Design review of a nanobody against a Paraburkholderia DUF1488 family protein

Target sequence: MSNRIGIAECAITREALEVHFWLVPSADRSRMLKSFEDGRRRIYAVAERKMRAHAGHAVRLTSDDFFIRH

Starting nanobody sequence: QVQLQESGGGLVQAGGSLRLSCAASGRTFSLNKMGWFRKAPGKEREFVAAINLAGGKIYYADSVKGRFAFSRDNAKNTVYLQMNSLKPEDTAVYYCVAISVPVVDSTEILIRTYWGQGTQVTVSS

Predicted structure:
């Protein structure tokens, strides 16, 4: 018997990109995308961790999700 | 929306081969990546292989490199995973996964991930 795992949505806020991924405050959408692409590995790792904590529900990554955690 | 349907799983002896297929339907033009994850009982879900649909670059987990081969058929919106030299530790439910092109607006970037229902692969010793 196979299980369907539906759709999961993940968003990252502009503010998180500004604080942690070198996005200047007035940057356009192409610069937002470049900032995301340059940080993709870190963003996906944080997203996966947060989605796991929220039972696979949609997650929204804010600046708080990227501060150093021990 | 995007729907993913896996097929090709089954029971095979160690050393044998299987070929998995994943057919994507719906708004497939919006997809950026497709790939495979697997889940064995008692283990966390594990990345297996994926392709970047734009450039065609393929990535493999270290545990399957040299044994598994990923390919795609753009005309059928289908990806394949050829699994050779199968080992009992390859036993798992294999899930097809697709990731959307990022949707960018002035306040956020949104990514959707789609998962199939899975296909069982069992490798007997």
């Amino acid at each position: 018997m196979s299980n369907r795992i539906g759709i999961a949505e993940c968003a990252i806020t502009r503010e998180a990109l500004e604080v942690h991924f070198w996005l200047v405050p007035s940057a356009d959408r192409s610069r937002m995308l470049k900032s995301f692409e340059d940080g993709r590995r870190r963003i996906y790792a944080v997203a996966e961790r947060k989605m796991r904590a929220h039972a696979g529900h949609a997650v929204r990554l804010t600046s708080d999700d990227f501060f150093i955690r021990h | 929306q995007v729907q993913l349907q896996e097929s090709g799983g089954g029971l095979v002896q160690a050393g044998g081969s299987l070929r998995l297929s994943c057919a994507a339907s719906g708004r497939t033009f919006s997809l950026n990546k497709m790939g495979w994850f697997r889940k064995a009982p008692g283990k966390e879900r594990e990345f297996v292989a994926a392709i970047n649909l734009a450039g065609g670059k393929i990535y493999y987990a270290d545990s399957v490199k040299g044994r598994f081969a990923f390919s795609r058929d753009n005309a059928k919106n289908t990806v394949y995973l050829q699994m050779n030299s199968l080992k009992p530790e390859d036993t798992a439910v294999y899930y097809c996964v697709a990731i959307s092109v990022p949707v960018v607006d002035s306040t956020e970037i949104l990514i959707r991930t789609y998962w199939g229902q899975g296909t069982q692969v069992t490798v007997s010793s």

Residues are numbered sequentially along each chain, without an antibody numbering scheme. All structures and binding effects described here come from computation, and none has been measured in the laboratory.

The site is a target strand and the helices beside it. The binder's CDR3 runs along the strand, with Thr107, Ile109, Ile111, Thr113 and framework Trp115 making backbone hydrogen bonds to target Arg14, Ile12, Cys10, Ala8 and Gly6, respectively. Binder Pro102, Val104, Ile109 and Ile111 cover a largely hydrophobic surface formed by target Leu17, Met32, Leu33, Phe36 and Tyr44. Salt bridges join binder Glu44, Glu108 and Arg112 to target Arg52, Arg60 and Glu9, while binder Lys33 in CDR1 lies near the like charge of target Arg40.

Every edit is to the binder. Each variant is built on and compared with the baseline, the best design so far, which at first is the starting nanobody.

1. Val104Asp, Ile109Trp and Ile111Arg together give a poorer predicted binder. In the baseline, Val104 rests against target Arg29, Met32 and Leu33, Ile109 against Leu17, Met32 and Phe36, and Ile111 against Phe36 and Tyr44. The variant has no reliable pose. Putting charges and a bulky ring on this nonpolar surface is plausibly costly, but the effects cannot be separated.

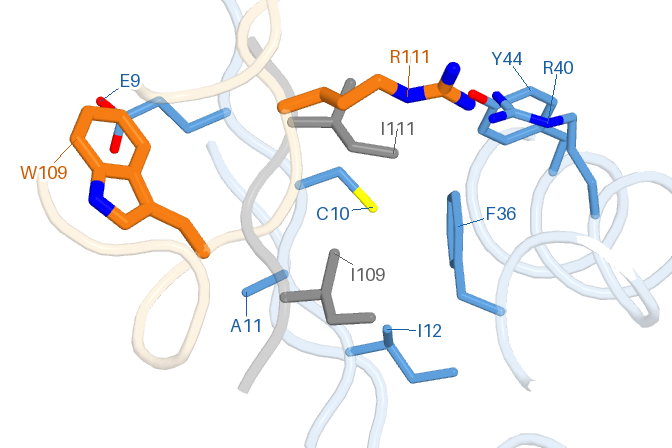
Ile109Trp and Ile111Arg are laid onto the earlier pose near target Ile12, Phe36 and Tyr44, with old side chains gray, new ones orange and target residues blue. Here and below, any dashes link polar atoms that lie close in one sampled model; a bond that most other predictions lack is treated as absent in the text.

2. With Ile109Pro and Leu110Asp, the nanobody is predicted to bind more weakly. Ile109 pairs its backbone with target Ile12, and Leu110 lies against target Ala11. The new contacts are unknown because the complex is not confidently modelled. Proline lacks an amide hydrogen and may disrupt the strand pairing, though the aspartate could also contribute.

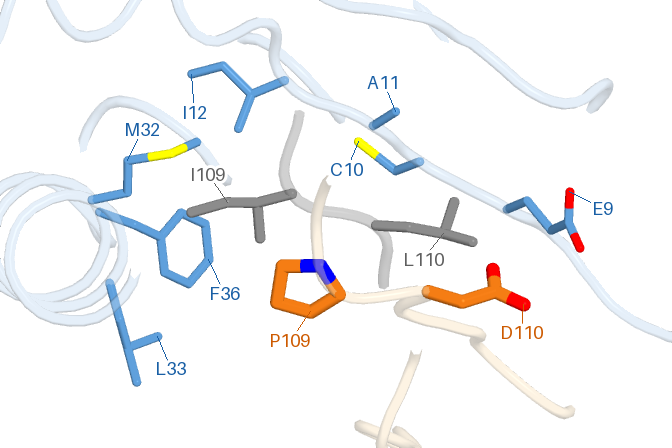
Ile109Pro and Leu110Asp are laid onto the earlier pose near target Ala11, Ile12 and Phe36.

3. Ile109Tyr alone is predicted to bind worse. Again no dependable pose emerges, and here a single edit is responsible. The space among target Leu17, Met32 and Phe36 probably suits a compact aliphatic side chain better than a long ring with a polar tip.

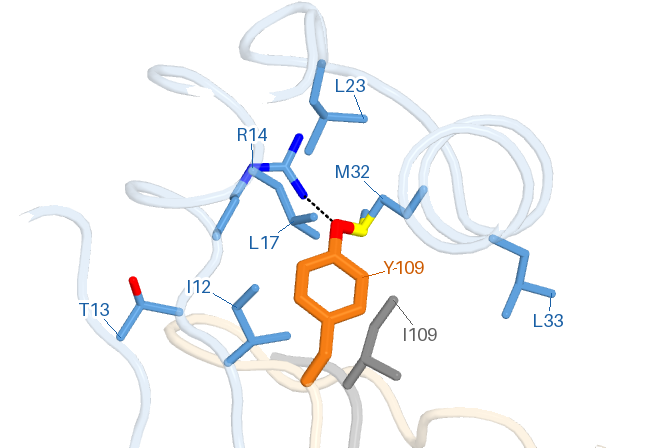
Ile109Tyr is shown with target Ile12, Leu17, Met32 and Leu33.

4. Thr113Phe makes a better predicted binder. Threonine offers only its backbone hydrogen bond to target Ala8. Phenylalanine keeps that bond and reaches target Cys10, Tyr44 and Met51, while binder Ile99 also comes against Tyr44. The ring appears to fill nonpolar space between strand and helix that threonine leaves open. This variant becomes the baseline.

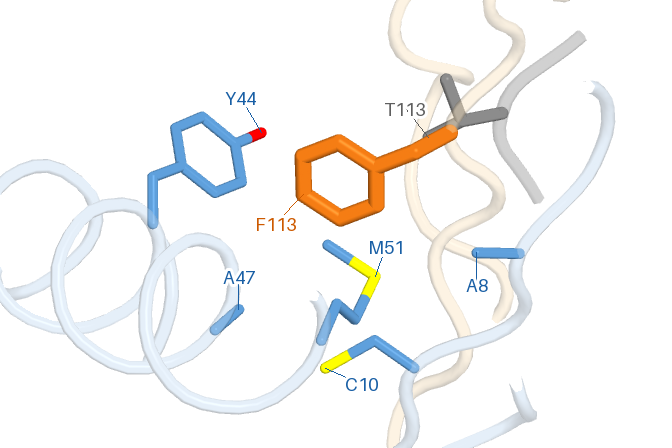
Thr113Phe is shown with target Ala8, Cys10, Tyr44 and Met51.

5. Pairing Ile109Met with Arg112Lys yields a poorer predicted binder. The edits replace the isoleucine against target Leu17, Met32 and Phe36 and the arginine that forms a salt bridge with target Glu9. Both are conservative, yet the pose becomes uncertain. Side-chain shape may matter at either position, beyond hydrophobicity or charge.

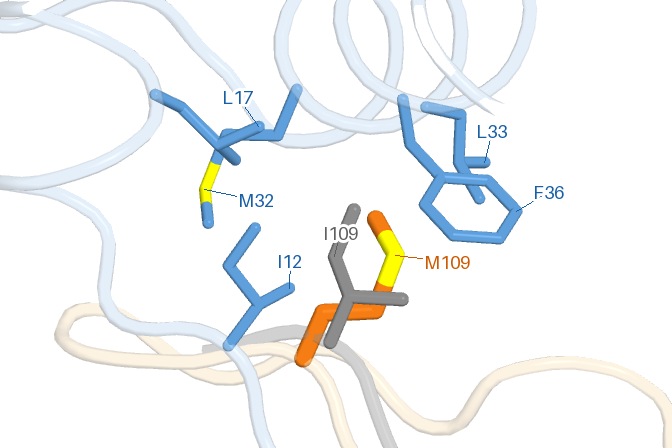
Ile109Met is shown with target Ile12, Leu17, Met32 and Phe36.

6. The variant with Lys33Glu and Leu110Asn is predicted to bind more tightly. Lys33 has no stable target contact, whereas Glu33 forms a salt bridge with target Arg40 and a hydrogen bond to Tyr44. Asn110 only grazes target Cys10 and Ala11, giving up leucine's closer contact with Ala11. Binder Phe37 and Trp115 reach target Glu48, and Phe113 leaves Cys10. The charge reversal is the likelier source of the gain, although it is not tested alone. Both edits enter the baseline.

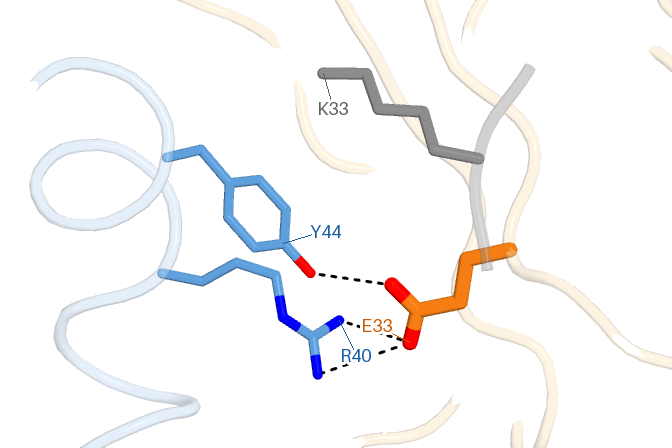
Lys33Glu is shown with target Arg40 and Tyr44.

7. Glu33Arg, Asn110Leu and Phe113Thr produce a far poorer predicted binder. They amount to the starting design with arginine at position 33, and the variant cannot be placed with confidence. It gives up both the acid that pairs with target Arg40 and the ring against target Tyr44, Ala47 and Met51. Repulsion from Arg40 may compound those losses.

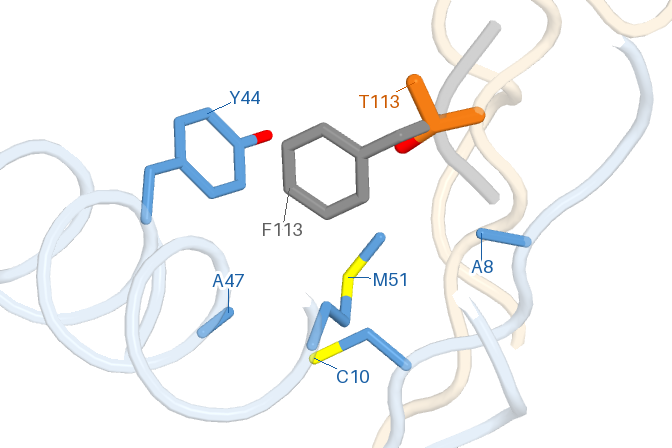
Phe113Thr is shown with target Ala8, Tyr44, Ala47 and Met51.

8. With Asn52Arg, Glu108Asn and Phe113Leu, the design is predicted to bind better. In CDR2, Asn52 only brushes target Arg40, while arginine forms a salt bridge with target Glu37 despite sitting near Arg40. Asn108 stays against target Ala11 but loses the salt bridge to Arg60. Leu113 keeps the backbone bond and touches target Ala8 and Tyr44, but no longer Ala47 or Met51. Binder Phe37 also leaves target Glu48. The new salt bridge may outweigh these losses, but no edit is isolated. All three are carried forward.

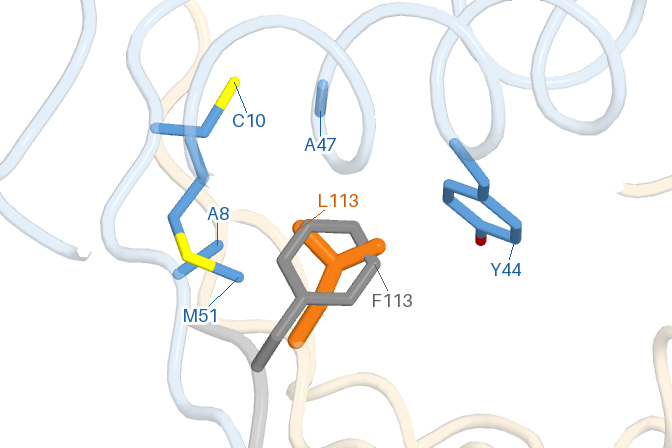
Phe113Leu is shown with target Ala8, Tyr44, Ala47 and Met51.

9. Glu33Arg combined with Leu113Phe is predicted to bind more weakly. Arg33 lies against target Arg40 and Tyr44, but a like-charge encounter replaces glutamate's salt bridge, and the hydrogen bond is gone. Phe113 recovers target Ala47 and Met51. In the framework, binder Glu44 gains a salt bridge to target Arg52 as binder Arg45 loses one to target Glu48. Since phenylalanine helps in variant 4, position 33 is the likelier cause, though variant 8 leaves open whether leucine is preferable at 113.

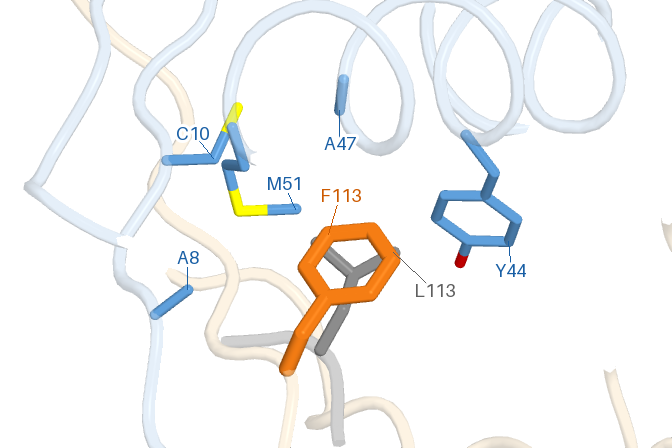
Leu113Phe is shown with target Ala8, Tyr44, Ala47 and Met51.

10. Val104Leu with Tyr114His leaves predicted binding about the same. Leucine meets target Arg29, Met32 and Leu33 just as valine does, and histidine takes over tyrosine's contact with target Ile7. Each replacement seems to do the same job as the original. The baseline stays.

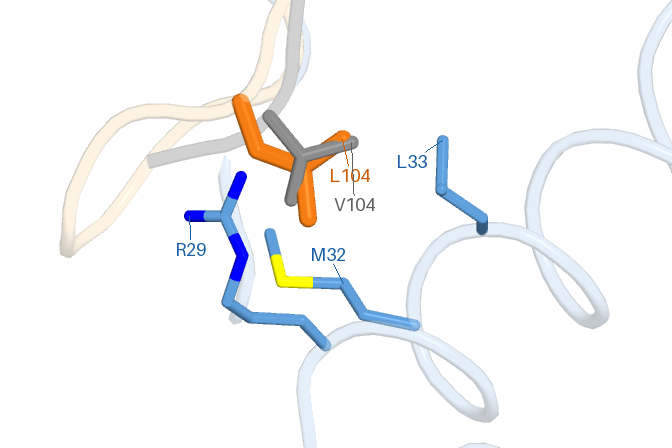
Val104Leu is shown with target Arg29, Met32 and Leu33.

11. Val104Asn on its own is predicted to bind far worse. Asparagine holds none of valine's contacts with target Arg29, Met32 and Leu33, and the pose shifts. Binder Pro102 comes away from target Leu33 and Phe36, and binder Glu33 loses its hydrogen bond to target Tyr44, while Trp115 picks up target Ala8. A polar amide seems unable to hold this part of the loop on the hydrophobic patch.

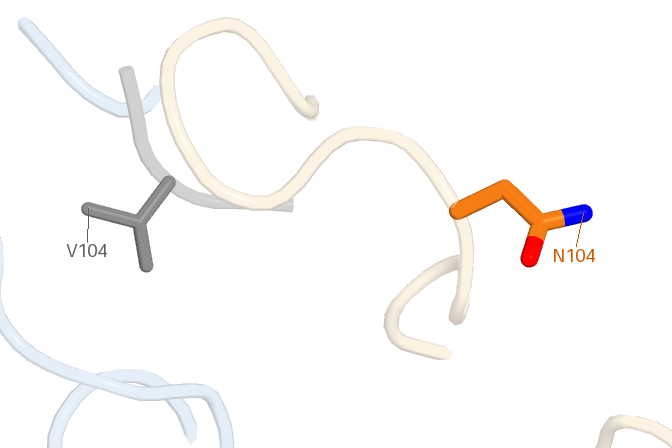
Val104Asn is shown with the old binder laid onto the new pose, where no target residue is near enough to draw.

12. Val104Leu by itself makes no appreciable difference to predicted binding. Contacts with target Arg29, Met32 and Leu33 persist, so the patch appears to accept a slightly larger aliphatic group without rewarding it. Taken with variant 10, this suggests that Tyr114His is also roughly neutral. Val104 is retained.

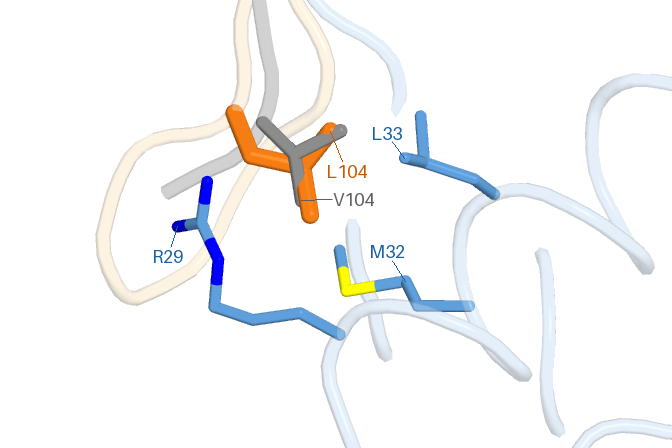
Val104Leu is shown alone against target Arg29, Met32 and Leu33.

13. The Val104Thr and Ser106Gly variant is predicted to bind about as well as the baseline. Threonine keeps target Arg29 and Leu33 but loses Met32. Gly106 preserves serine's hydrogen bond to target Arg14, which needs only the backbone, and binder Asp105 gains a backbone hydrogen bond to Arg29. Threonine's valine-like branching and methyl group may explain why it is tolerated here while asparagine is not. Neither edit is kept.

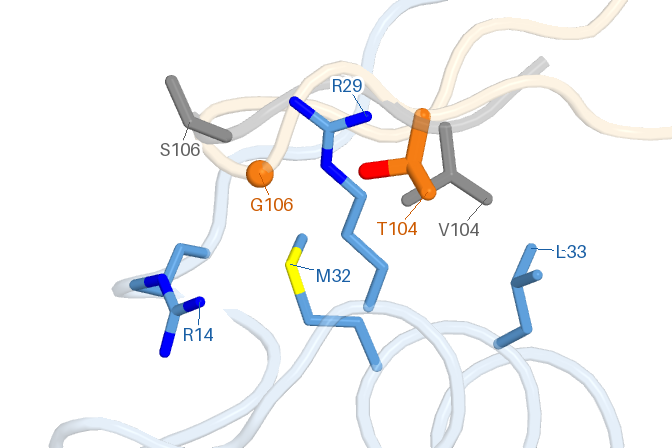
Val104Thr and Ser106Gly are shown with target Arg14, Arg29, Met32 and Leu33.

14. Pro102Lys plus Val104Glu gives a much poorer predicted binder. Lysine loses proline's hold on target Leu33 and Phe36, and Glu104 trades valine's nonpolar contacts for a backbone hydrogen bond to target Arg29. Binder Val101 and Val103 take over part of the patch, but Asn108 leaves target Ala11 and Ile111 leaves target Tyr44. The loop appears to rearrange to keep its new charges off the hydrophobic surface.

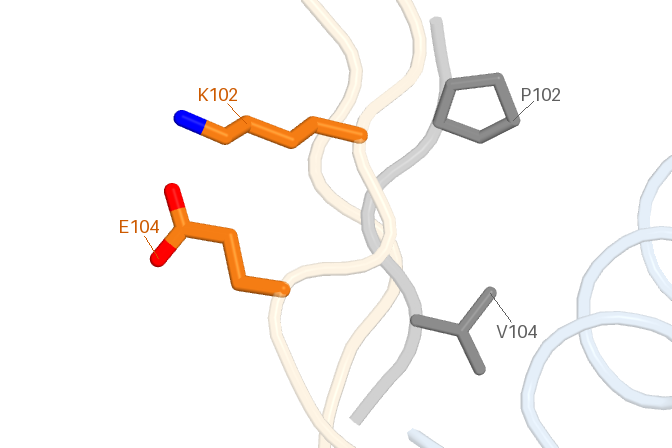
Pro102Lys and Val104Glu are shown with the old binder laid onto the new pose and no target residue within drawing range.

15. With Asp105Pro, Ser106Leu and Asn108Glu, the nanobody is predicted to bind much more weakly. Pro105, like the aspartate, only skims the target. Leu106 keeps the backbone bond to target Arg14 and adds contact with Arg29, and Glu108 restores the salt bridge to target Arg60. Those local changes do not explain the drop. Nearby, however, binder Pro102 loses target Leu33 and Phe36, and Val104 loses Met32 while gaining a backbone bond to Arg29. An altered loop shape may be the cost, though no single edit can be blamed.

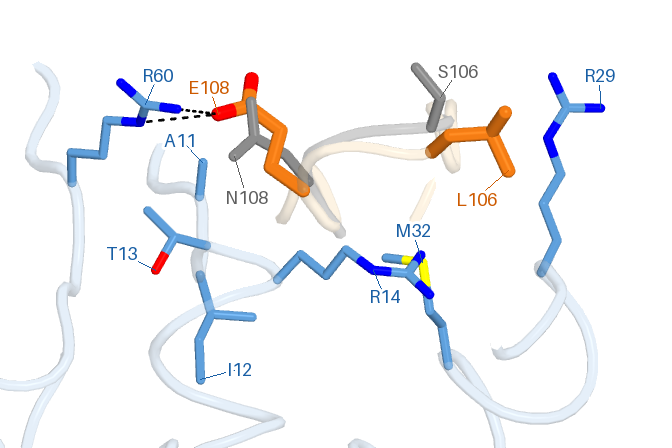
Asn108Glu and Ser106Leu are shown with target Ala11, Arg14, Arg29 and Arg60.

16. Val104Glu alone is a far poorer predicted binder. Glutamate finds no lasting partner, even in target Arg29, which valine touches along with Met32 and Leu33. The pose moves, and binder Glu33 loses its hydrogen bond to target Tyr44 and ends up beside the like charge of target Glu37. This edit could by itself account for the drop in variant 14, so the effect of Pro102Lys remains unresolved.

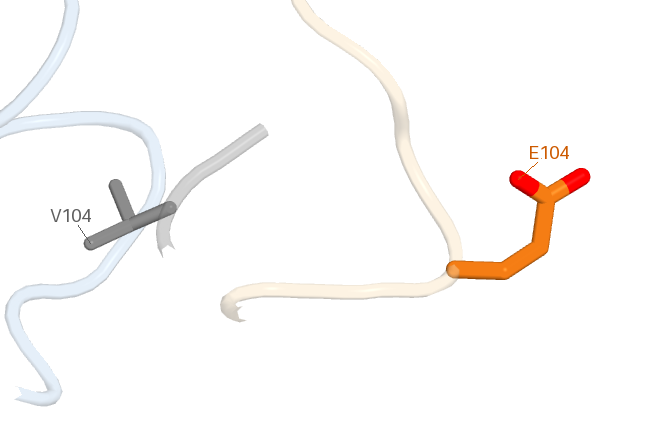
Val104Glu is shown with the old binder laid onto the new pose, too far from any target residue for one to be drawn.

17. Ser106Asp together with Leu113Tyr is predicted to bind far more tightly. Asp106 keeps the backbone bond to target Arg14 and adds a salt bridge to Arg29. Tyr113 stays paired with target Ala8, reaches Ala47 and Met51, and hydrogen bonds to the backbone of Tyr44. Binder Asn32 replaces Glu33 as a hydrogen-bond partner of target Tyr44, binder Phe37 regains target Glu48, and binder Glu44 forms a salt bridge with target Arg52, while binder Phe47 leaves target Arg41. Both edits add plausible interactions, so the credit cannot be divided. Both are kept.

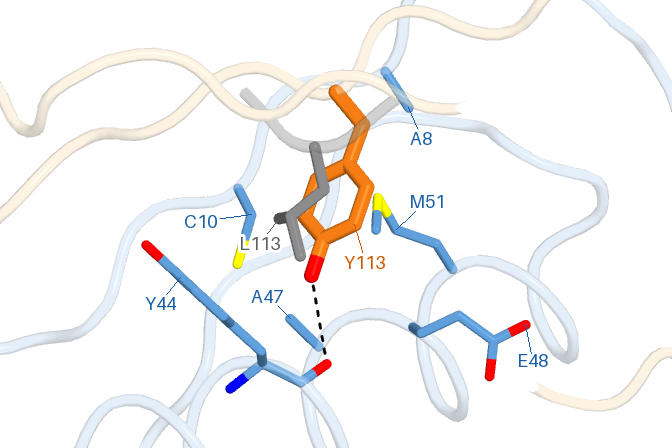
Leu113Tyr is shown with target Ala8, Tyr44, Ala47 and Met51.

Variant 17 is the best design overall, with a confidently modelled interface, and is predicted to bind far better than the starting nanobody. Relative to the start, it carries Lys33Glu, Asn52Arg, Ser106Asp, Glu108Asn, Leu110Asn and Thr113Tyr. In this complex binder Glu33 pairs with target Arg41, and binder Arg52 lies against target Arg40 without its earlier salt bridge to Glu37, so the benefit of that arginine is uncertain.

Final nanobody sequence: QVQLQESGGGLVQAGGSLRLSCAASGRTFSLNEMGWFRKAPGKEREFVAAIRLAGGKIYYADSVKGRFAFSRDNAKNTVYLQMNSLKPEDTAVYYCVAISVPVVDDTNINIRYYWGQGTQVTVSS

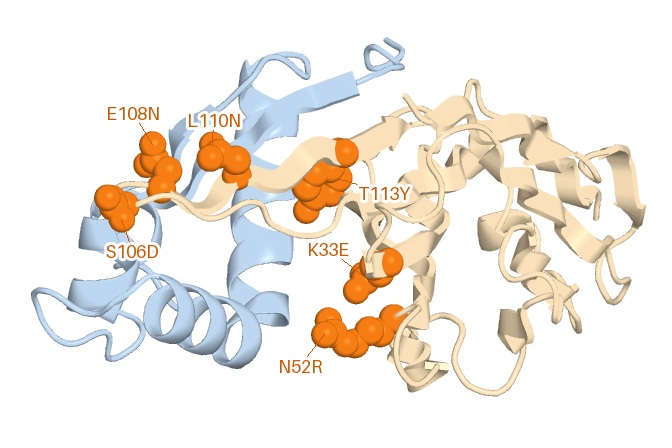
The whole final complex is shown with the target pale blue, the binder pale orange and the side chains that differ from the start as orange spheres.

For this target, the predictions favor a CDR3 that pairs with the backbone from target Gly6 to Arg14 and covers the adjacent helices with nonpolar side chains. Binder Pro102, Val104, Ile109 and Ile111 carry that cover. Position 104 takes valine or leucine, and threonine in the one combination tried. Every variant that replaces Ile109 is predicted to bind worse, though only tyrosine is tested alone. Position 113 favors a larger side chain than threonine toward target Tyr44, Ala47 and Met51, and the best design has tyrosine there.

Around this core, the predictions favor acids at binder 33, facing target Arg40 and Arg41, and at binder 106, facing target Arg29, although each arrives with another edit. Binder Arg112 is worth keeping opposite target Glu9, while positions 108, 110 and 114 appear more permissive. The predictions argue against asparagine or an acid at 104, a large ring or proline at 109, a positive charge at 33, and loop changes that pull binder Pro102 away from target Leu33 and Phe36.